Reading nanobody mutants against a DUF4352 protein

The target is a DUF4352 domain-containing protein from uncultured Acetatifactor sp.

Target sequence: MKIPRSYEEPQEETKDKYHVGDTWENKTLRMTYTSCYEFTEYNQYNAPADGNKIICAEFEFENIGSSDTTVMYTDFHGYADGYEVNQSYAPDGTGMDFSVKMSAGRKGTGKVAFEVPEGAQEIEIEFSPNFWTSENVIFVYE

Starting nanobody, numbered sequentially along the chain: QVQLVESGGGLVQAEGSLRLSCLVSGDTSGILEIGWYRQAPGKQREFVARITKSGSTAYADSVRGRFTISKDNSKKTLYLQMGSLQPEDTAVYYCRLLSFGVYWGQGTQVTVSS

Predicted starting complex, target first:
């Protein structure tokens, strides 16, 4: 039986990178990266520009702190091959304008979407857990 | 709920300096930017400076080069360092926080005498 990839010793990096199925947490928020995919159910009014596609990432959140907390779509930034890309506000079914308010112990879910070049090879979603930090969490689109 | 408490206002001579502070407490998740606005007697409230989550800053033309906005992440405090103050800078200075909505502090008076 091969050793699962999760047993490999992580290499030294400036930021940890998270993959679908992974969970990140700090003192107040637990966050699970539940899925990612290409969104294709757009219409003529919200279609990506020629040469671009829309990707989505989905998360589950849990308030593990003692106070109310909120996660908003503006806490997320997308990058394609190192260049920042725009969030997509495609049809309501994607939930791109979410704000997830959670009292202590409550859970929520959310989606974010980004418009990226069709040929992009490295797509990352960066989450900034709060205004008072310079450290961010990286979720890999794959 | 978010609470904003300004401090550091007062009376100062022209060409003097002041440092304003805005202590932010409560739920600080979801904040997009925090900044300073001011309102002189008989005038509309006007933009002074703001800082975003990423640290990007913007200033009104009237204060660029004289005022500096900054934040202290560990203290959850926003600062406005005001230099080369002129009588035209006399106003009530308000801390403004943008998240789901707009939140204002109660303001701190800055008076610059000639």
């Amino acid at each position: 039986m091969k050793i699962p990839r999760s047993y490999e010793e992580p290499q030294e990096e400036t930021k940890d990178k998270y993959h679908v199925g992974d969970t990140w947490e700090n003192k107040t928020l637990r966050m699970t990266y539940t899925s990612c995919y290409e969104f294709t159910e757009y219409n003529q009014y919200n279609a990506p520009a020629d040469g671009n596609k829309i990707i989505c990432a989905e998360f589950e959140f849990e308030n593990i702190g003692s106070s109310d907390t909120t996660v908003m779509y503006t806490d997320f930034h997308g990058y394609a091959d190192g260049y920042e890309v725009n969030q997509s506000y495609a049809p309501d079914g994607t939930g791109m304008d979410f704000s997830v308010k959670m009292s202590a112990g409550r859970k929520g879910t959310g989606k974010v979407a980004f418009e990226v070049p069709e040929g992009a090879q490295e797509i990352e979603i960066e989450f900034s857990p709060n205004f008072w930090t310079s450290e961010n969490v990286i979720f890999v689109y794959e | 709920q978010v609470q904003l408490v300004e401090s550091g206002g007062g009376l100062v001579q022209a060409e003097g300096s002041l440092r304003l502070s805005c202590l932010v407490s409560g739920d600080t998740s979801g904040i997009l930017e925090i900044g300073w606005y001011r309102q002189a007697p008989g005038k509309q409230r006007e933009f002074v400076a703001r800082i975003t989550k990423s640290g990007s800053t913007a200033y009104a033309d009237s204060v660029r080069g004289r005022f500096t906005i900054s934040k202290d992440n560990s203290k959850k405090t926003l600062y406005l360092q005001m230099g080369s103050l002129q009588p035209e800078d006399t106003a009530v200075y308000y801390c403004r926080l943008l998240s789901f909505g707009v939140y204002w502090g109660q303001g701190t008076q800055v008076t610059v005498s000639s």

All structures and binding outcomes here are computational predictions, and none has been measured in an experiment.

What happens when L32V shortens a hydrophobic side chain in the nanobody's CDR1 loop?

Result: Predicted binding is essentially unchanged. Neither the starting design nor the mutant can be placed reliably on the target, so there are no contacts to compare. The start remains the running best.

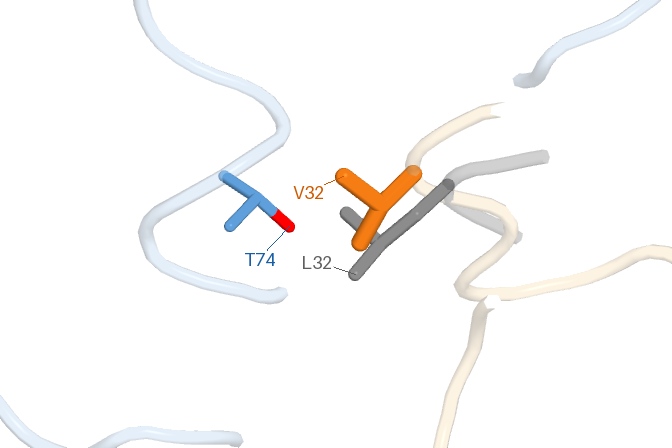
L32V near target Thr74, with the old side chain in gray, the new one in orange and target residues in blue. Throughout, dashed lines are the polar contacts of just the one model drawn; the description keeps to bonds found in a majority of the models.

Does L32I, which keeps leucine's size but moves its branch point, make a difference?

Result: No real change in binding is predicted. The binding position is still uncertain, and the replacement is set aside.

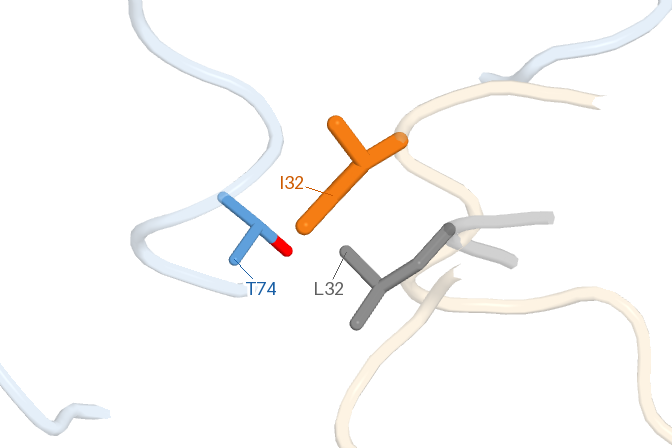
L32I beside target Thr74.

How does I34M fare, putting a flexible methionine further along CDR1?

Result: The mutant is predicted to bind about as well as the start. It too lacks a dependable placement and is not kept.

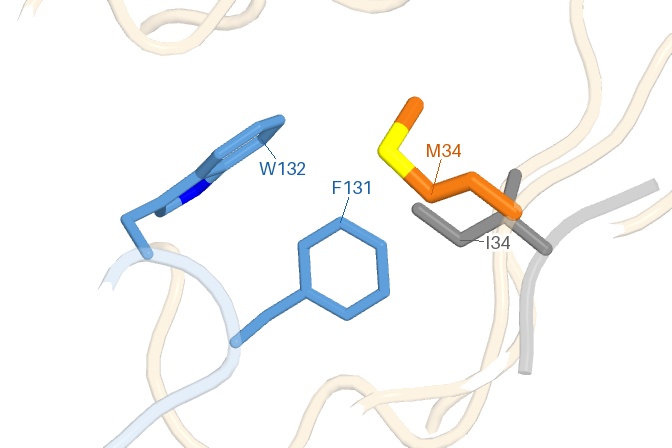
I34M with target Phe131 and Trp132.

What about S29T and I31G in CDR1, together with I51T in CDR2?

Result: The combination is predicted to diminish binding. Giving up two isoleucines removes hydrophobic surface, which may matter, but without a trustworthy model of the complex no single replacement can be blamed.

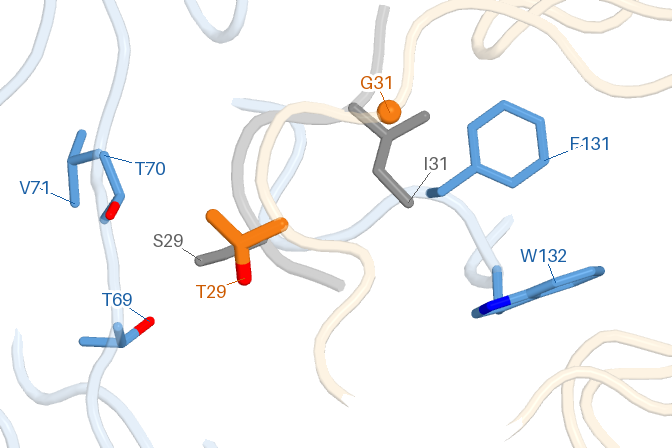
S29T and I31G with target Thr69, Thr70, Val71, Phe131 and Trp132.

How does the starting design respond to S29I, L32V and E33D, all in CDR1?

Result: Predicted binding diminishes, and placement stays unresolved. L32V was neutral alone, which casts suspicion on the other replacements or on the combination. The start is still the running best.

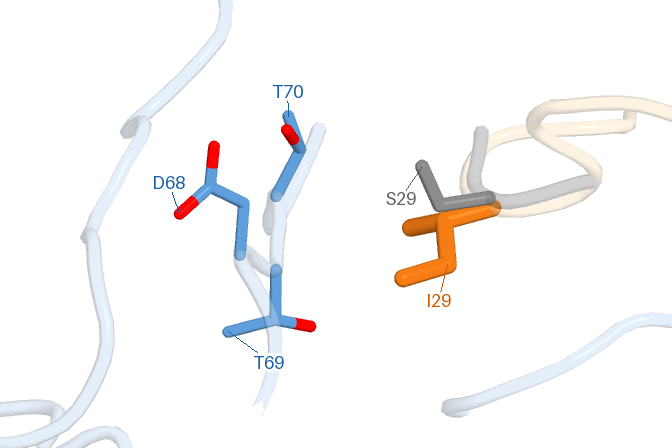
S29I near target Asp68, Thr69 and Thr70, with the old binder superimposed on the new pose.

What follows when S54Q lengthens a polar side chain in CDR2?

Result: This replacement is predicted to boost binding. The nanobody now takes up a well-defined position, with its Gln54 resting against target His77 and hydrogen bonding to it. Glutamine reaches further than serine, and its amide can donate or accept hydrogen bonds, which plausibly suits a histidine partner. This mutant becomes the running best.

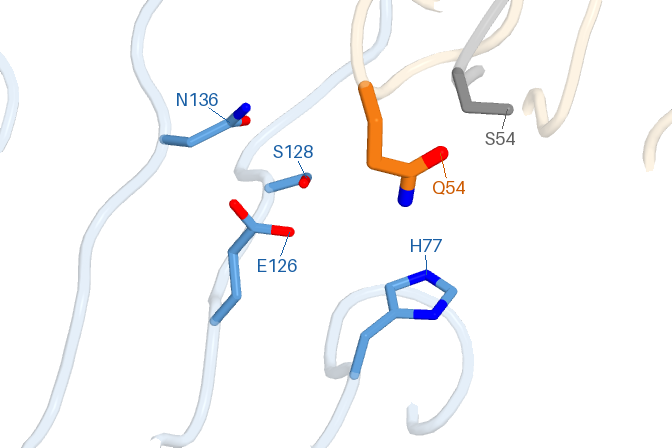
S54Q with target His77, Glu126, Ser128 and Asn136.

With Gln54 in place, what does trimming a CDR1 side chain through I31V do?

Result: Binding is predicted to hold steady. The nanobody's Ile31 lies against the ring of target Phe131, and Val31 does the same. A slightly smaller hydrophobic group seems sufficient, but it offers no advantage, so Ile31 stays.

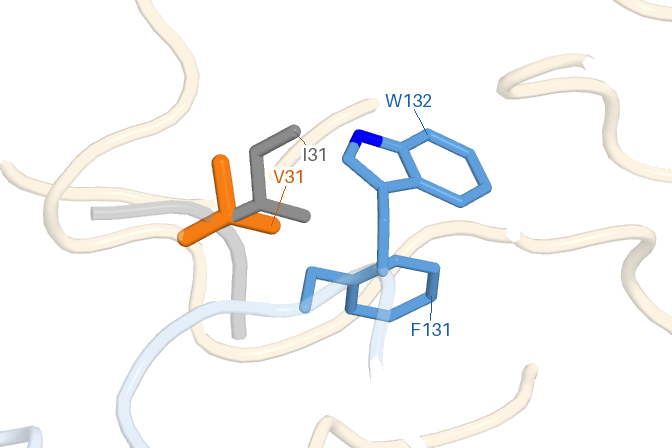
I31V beside target Phe131 and Trp132.

And if the same position becomes small and polar, with I31S?

Result: Serine is predicted to diminish binding. Where Ile31 met target Phe131, the mutant no longer has a reliable placement at all. Read alongside valine, this suggests that the aromatic ring needs some nonpolar bulk against it, more than serine can supply.

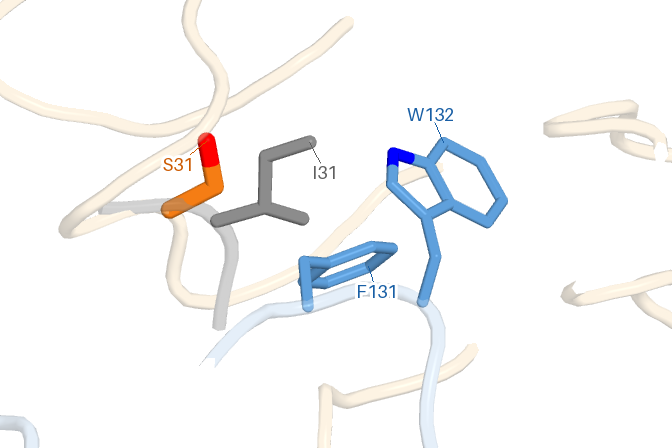
I31S beside target Phe131 and Trp132.

How do the CDR1 replacements T28D, L32Q and I34M behave together?

Result: They leave predicted binding about where it was. At nanobody position 28, threonine's contact with target Trp132 gives way to a hydrogen bond from aspartate. Gln32 sits against target Thr74 as leucine did, and Met34 keeps isoleucine's contacts with target Phe131 and Trp132. The nanobody's Lys53 also gains a hydrogen bond to the backbone of target Ser128. Much of the interface is simply preserved, and none of these replacements is carried forward.

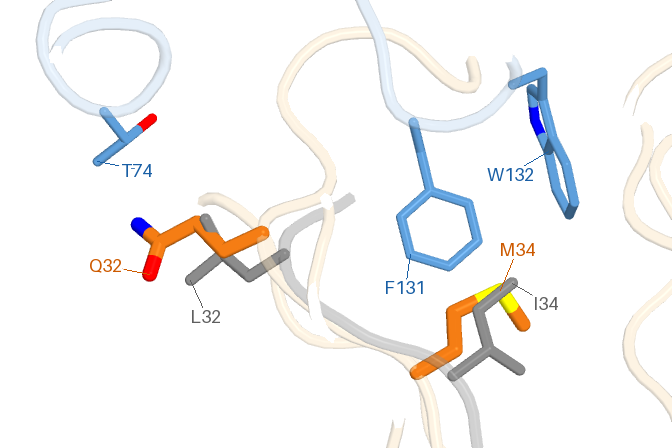
I34M and L32Q with target Thr74, Phe131 and Trp132.

What comes of pairing L32T and I34Y in CDR1 with F100L in CDR3?

Result: This mutant is predicted to diminish binding. In the running best, Leu32 meets target Thr74, Ile34 meets target Phe131 and Trp132, and Phe100 meets target Met72 and Phe98. Afterwards the nanobody's position is uncertain. Tyrosine might crowd the aromatic pair, or the smaller residues might leave gaps, but these possibilities cannot be separated.

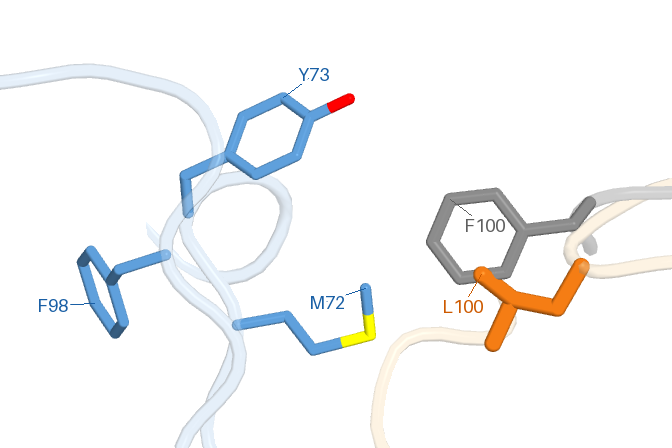
F100L with target Met72, Tyr73 and Phe98.

What does T28D do on its own?

Result: Its predicted effect on binding is negligible. The nanobody's Asp28 keeps threonine's contact with target Trp132 and adds a hydrogen bond to it, while Lys53 again bonds to the target's Ser128 backbone. Extra hydrogen bonds need not pay off, perhaps because polar groups must give up water to form them. Thr28 stays.

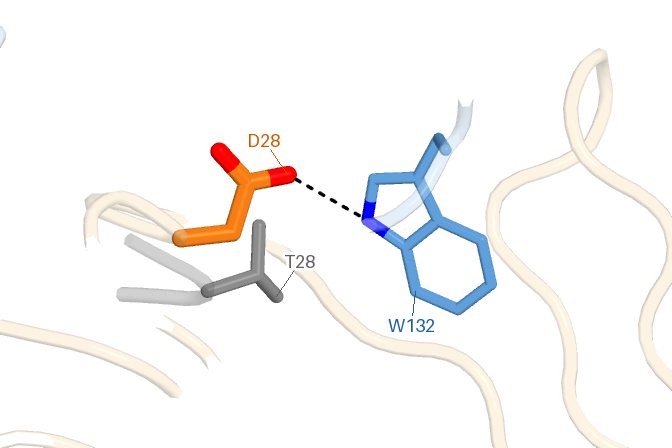
T28D beside target Trp132.

Where do S29E and L32H in CDR1, combined with T52I in CDR2, take the design?

Result: Together they are predicted to boost binding greatly. Leu32 lay against target Thr74, whereas His32 nestles against target Thr70 and Met72 and hydrogen bonds to both the Thr70 backbone and Asp75. A histidine ring offers a flat face and polar nitrogens, a good match for this mixed surface.

The other replacements make only glancing contacts. Position 29 trades target Thr70 for target Thr28, and position 52 grazes target His77 as well as Phe131. Elsewhere, the nanobody's Ile31 reaches target Trp132, and Lys53 settles against target Pro129 and bonds to its backbone. In exchange, the nanobody's Thr28, Asn73 and Phe100 lose their packing with target Trp132, Thr133 and Met72, respectively. His32 looks the likeliest contributor, though this mutant alone cannot show that. All three replacements enter the running best.

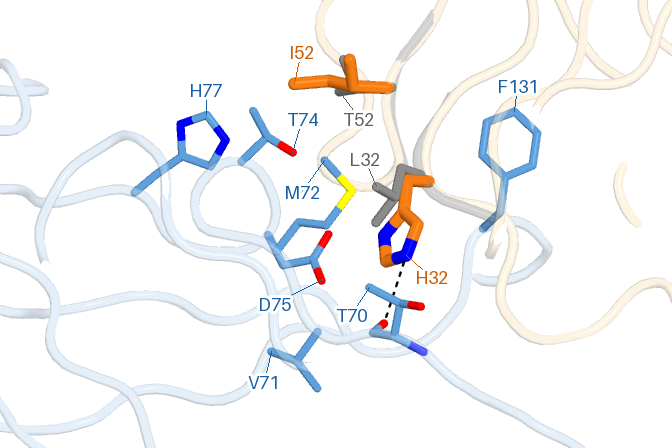
L32H and T52I with target Thr70, Met72, Thr74, Asp75, His77 and Phe131, with the old binder superimposed on the new pose.

What if H32D puts an acid in the histidine's place?

Result: Predicted binding diminishes sharply. His32 engaged target Thr70, Met72 and Asp75, but with Asp32 the complex cannot be modelled with confidence. Aspartate lacks the ring, cannot normally donate a hydrogen bond from its side chain, and would probably be repelled by target Asp75. His32 is retained.

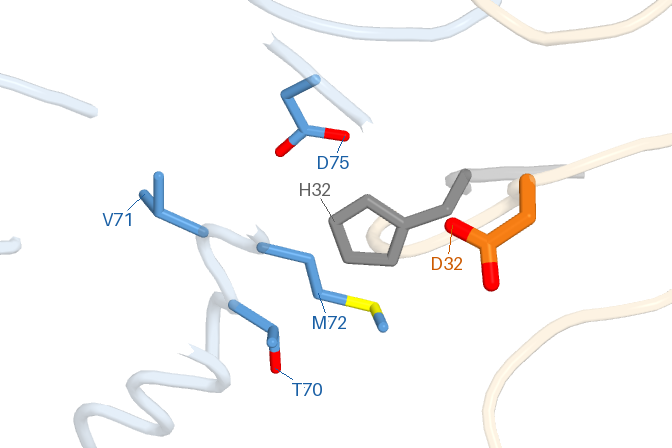
H32D with target Thr70, Val71, Met72 and Asp75.

How is a polar amide received at nanobody position 34, through I34Q?

Result: It is predicted to diminish binding. Gln34 touches target Phe131 and Trp132 just as Ile34 did, and the nanobody's Lys53 even gains packing against target Asp75, so lost contacts do not explain the outcome. Since methionine was tolerated in earlier designs, the likely cost is burying a polar group against aromatic rings.

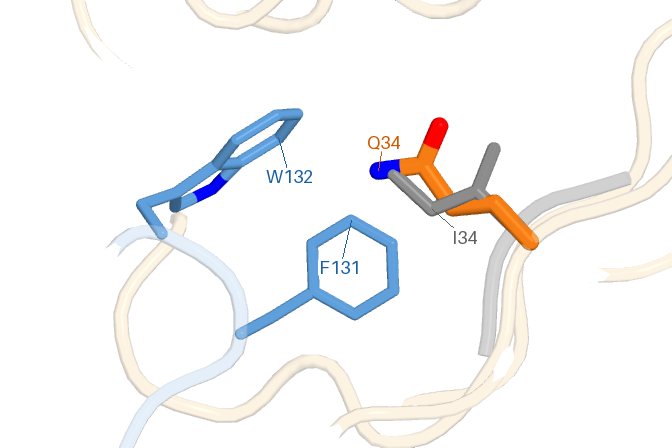
I34Q beside target Phe131 and Trp132.

What is the effect of I31E in CDR1 alongside I51F and I52A in CDR2?

Result: A steep drop in binding is predicted. Glu31 still touches target Phe131 but swaps isoleucine's packing against target Trp132 for a hydrogen bond. Phe51 meets target Phe131 as Ile51 did, while Ala52 still grazes that ring but loses target His77. The nanobody's Gln54 regains a hydrogen bond to His77. A charge beside the aromatic pair may be costly, as may the extra bulk at position 51, but neither is tested alone and the mutant is dropped.

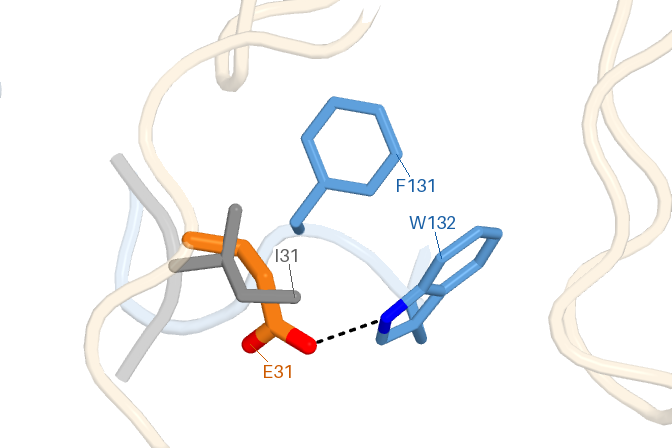
I31E beside target Phe131 and Trp132.

How does H32N, which offers an uncharged amide, compare with histidine?

Result: Asparagine is predicted to diminish binding severely. The nanobody shifts, and Asn32 only brushes target Thr74 and Phe131, abandoning histidine's contacts with Thr70, Met72 and Asp75. The nanobody's Lys53 loses its hold on target Pro129. New hydrogen bonds, from Gln54 to target His77 and Asn136 and from framework Lys71 to the target's Thr133 backbone, do not compensate. Avoiding a negative charge is evidently not enough here, and the ring's shape and reach probably matter too.

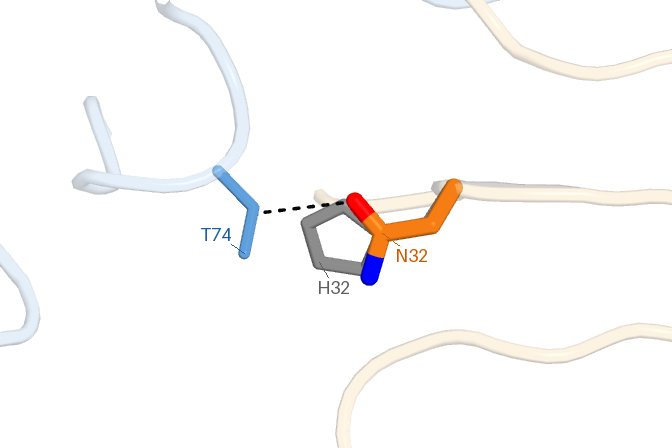
H32N near target Thr74, with the old binder superimposed on the new pose.

What does exchanging one positive side chain for another, K53R in CDR2, bring?

Result: Arginine is predicted to give binding a large boost. Lys53 already forms a salt bridge with target Asp75, lies along the target's Ser128, Pro129, Asn130 and Phe131, and hydrogen bonds to the Pro129 backbone. Arg53 keeps all of this, presses against Asp75 and also bonds to the Ser128 backbone. Its broad, flat guanidinium group can donate hydrogen bonds in several directions, which probably lets it hold the acid and the backbone oxygens at once. This mutant becomes the running best.

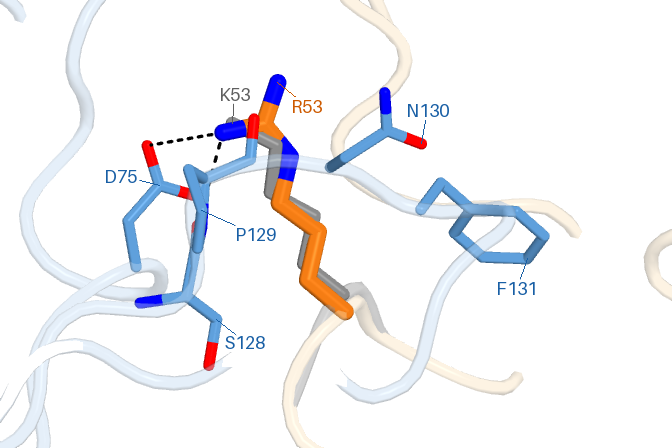
K53R with target Asp75, Ser128, Pro129, Asn130 and Phe131.

What happens when T28D and H32Q are combined with R53K, a return to lysine?

Result: The trio is predicted to diminish binding heavily. Asp28 hydrogen bonds to target Trp132, as the backbone of Thr28 did. Gln32 merely skims target Met72, Thr74 and Asp75, without histidine's hydrogen bonds. Lys53 keeps the salt bridge to target Asp75 but loses the backbone bonds to Ser128 and Pro129. In CDR3, Leu98 parts from target Met72 and Phe100 from target Asp68 and Thr69, although Gln54 bonds to target His77. The earlier single replacements point to positions 32 and 53 as the likely causes, and the running best is unchanged.

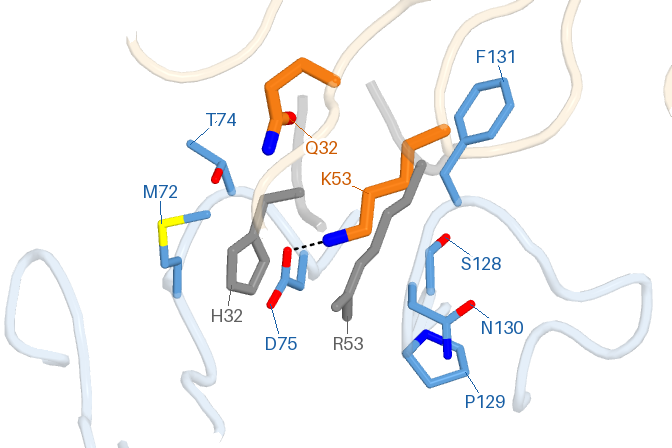
R53K and H32Q with target Met72, Thr74, Asp75 and the Ser128 to Phe131 stretch.

The best design overall carries S29E, L32H, T52I, K53R and S54Q. It has a confidently modelled interface and is predicted to bind far better than the start.

Final sequence: QVQLVESGGGLVQAEGSLRLSCLVSGDTEGIHEIGWYRQAPGKQREFVARIIRQGSTAYADSVRGRFTISKDNSKKTLYLQMGSLQPEDTAVYYCRLLSFGVYWGQGTQVTVSS

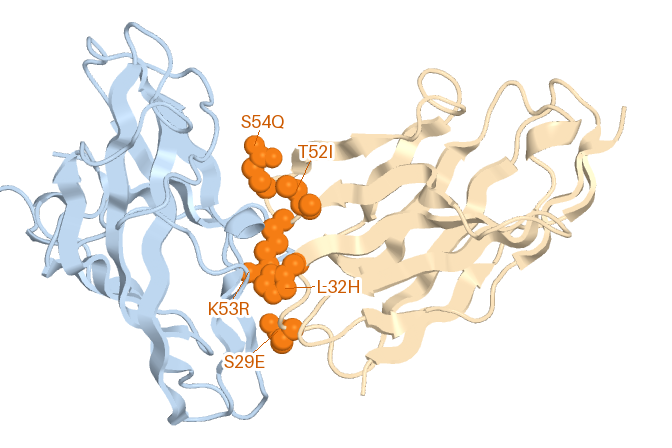
The final complex, with the target in pale blue, the nanobody in pale orange and side chains that differ from the start as orange spheres.

For this target, the predictions favor a binder that surrounds Asp75 with hydrogen-bond donors while covering the aromatic pair Phe131 and Trp132. Arginine at nanobody position 53 links Asp75 to the backbone of target Ser128 and Pro129. Histidine at position 32 joins Asp75 to target Thr70 and Met72. Glutamine at position 54 ends up resting on target His77 and hydrogen bonding to Tyr79.

The aromatic pair favors medium-sized hydrophobic partners, namely isoleucine or valine at nanobody position 31 and isoleucine or methionine at 34, supported by Ile51 and by framework Val24, Lys71, Asn73 and Lys76. In CDR3, Leu98 covers target Met72, and Phe100 lies against target Asp68, Thr69 and Lys101. The nanobody's Glu29 finally bonds to target Asn130, but neither it nor Ile52 has a separately established benefit.

The predictions argue against aspartate or asparagine at position 32, serine at 31, glutamine at 34 and a return to lysine at 53. They also give little reason to add a hydrogen bond for its own sake, favoring side chains whose shape and polarity both fit the surface they meet.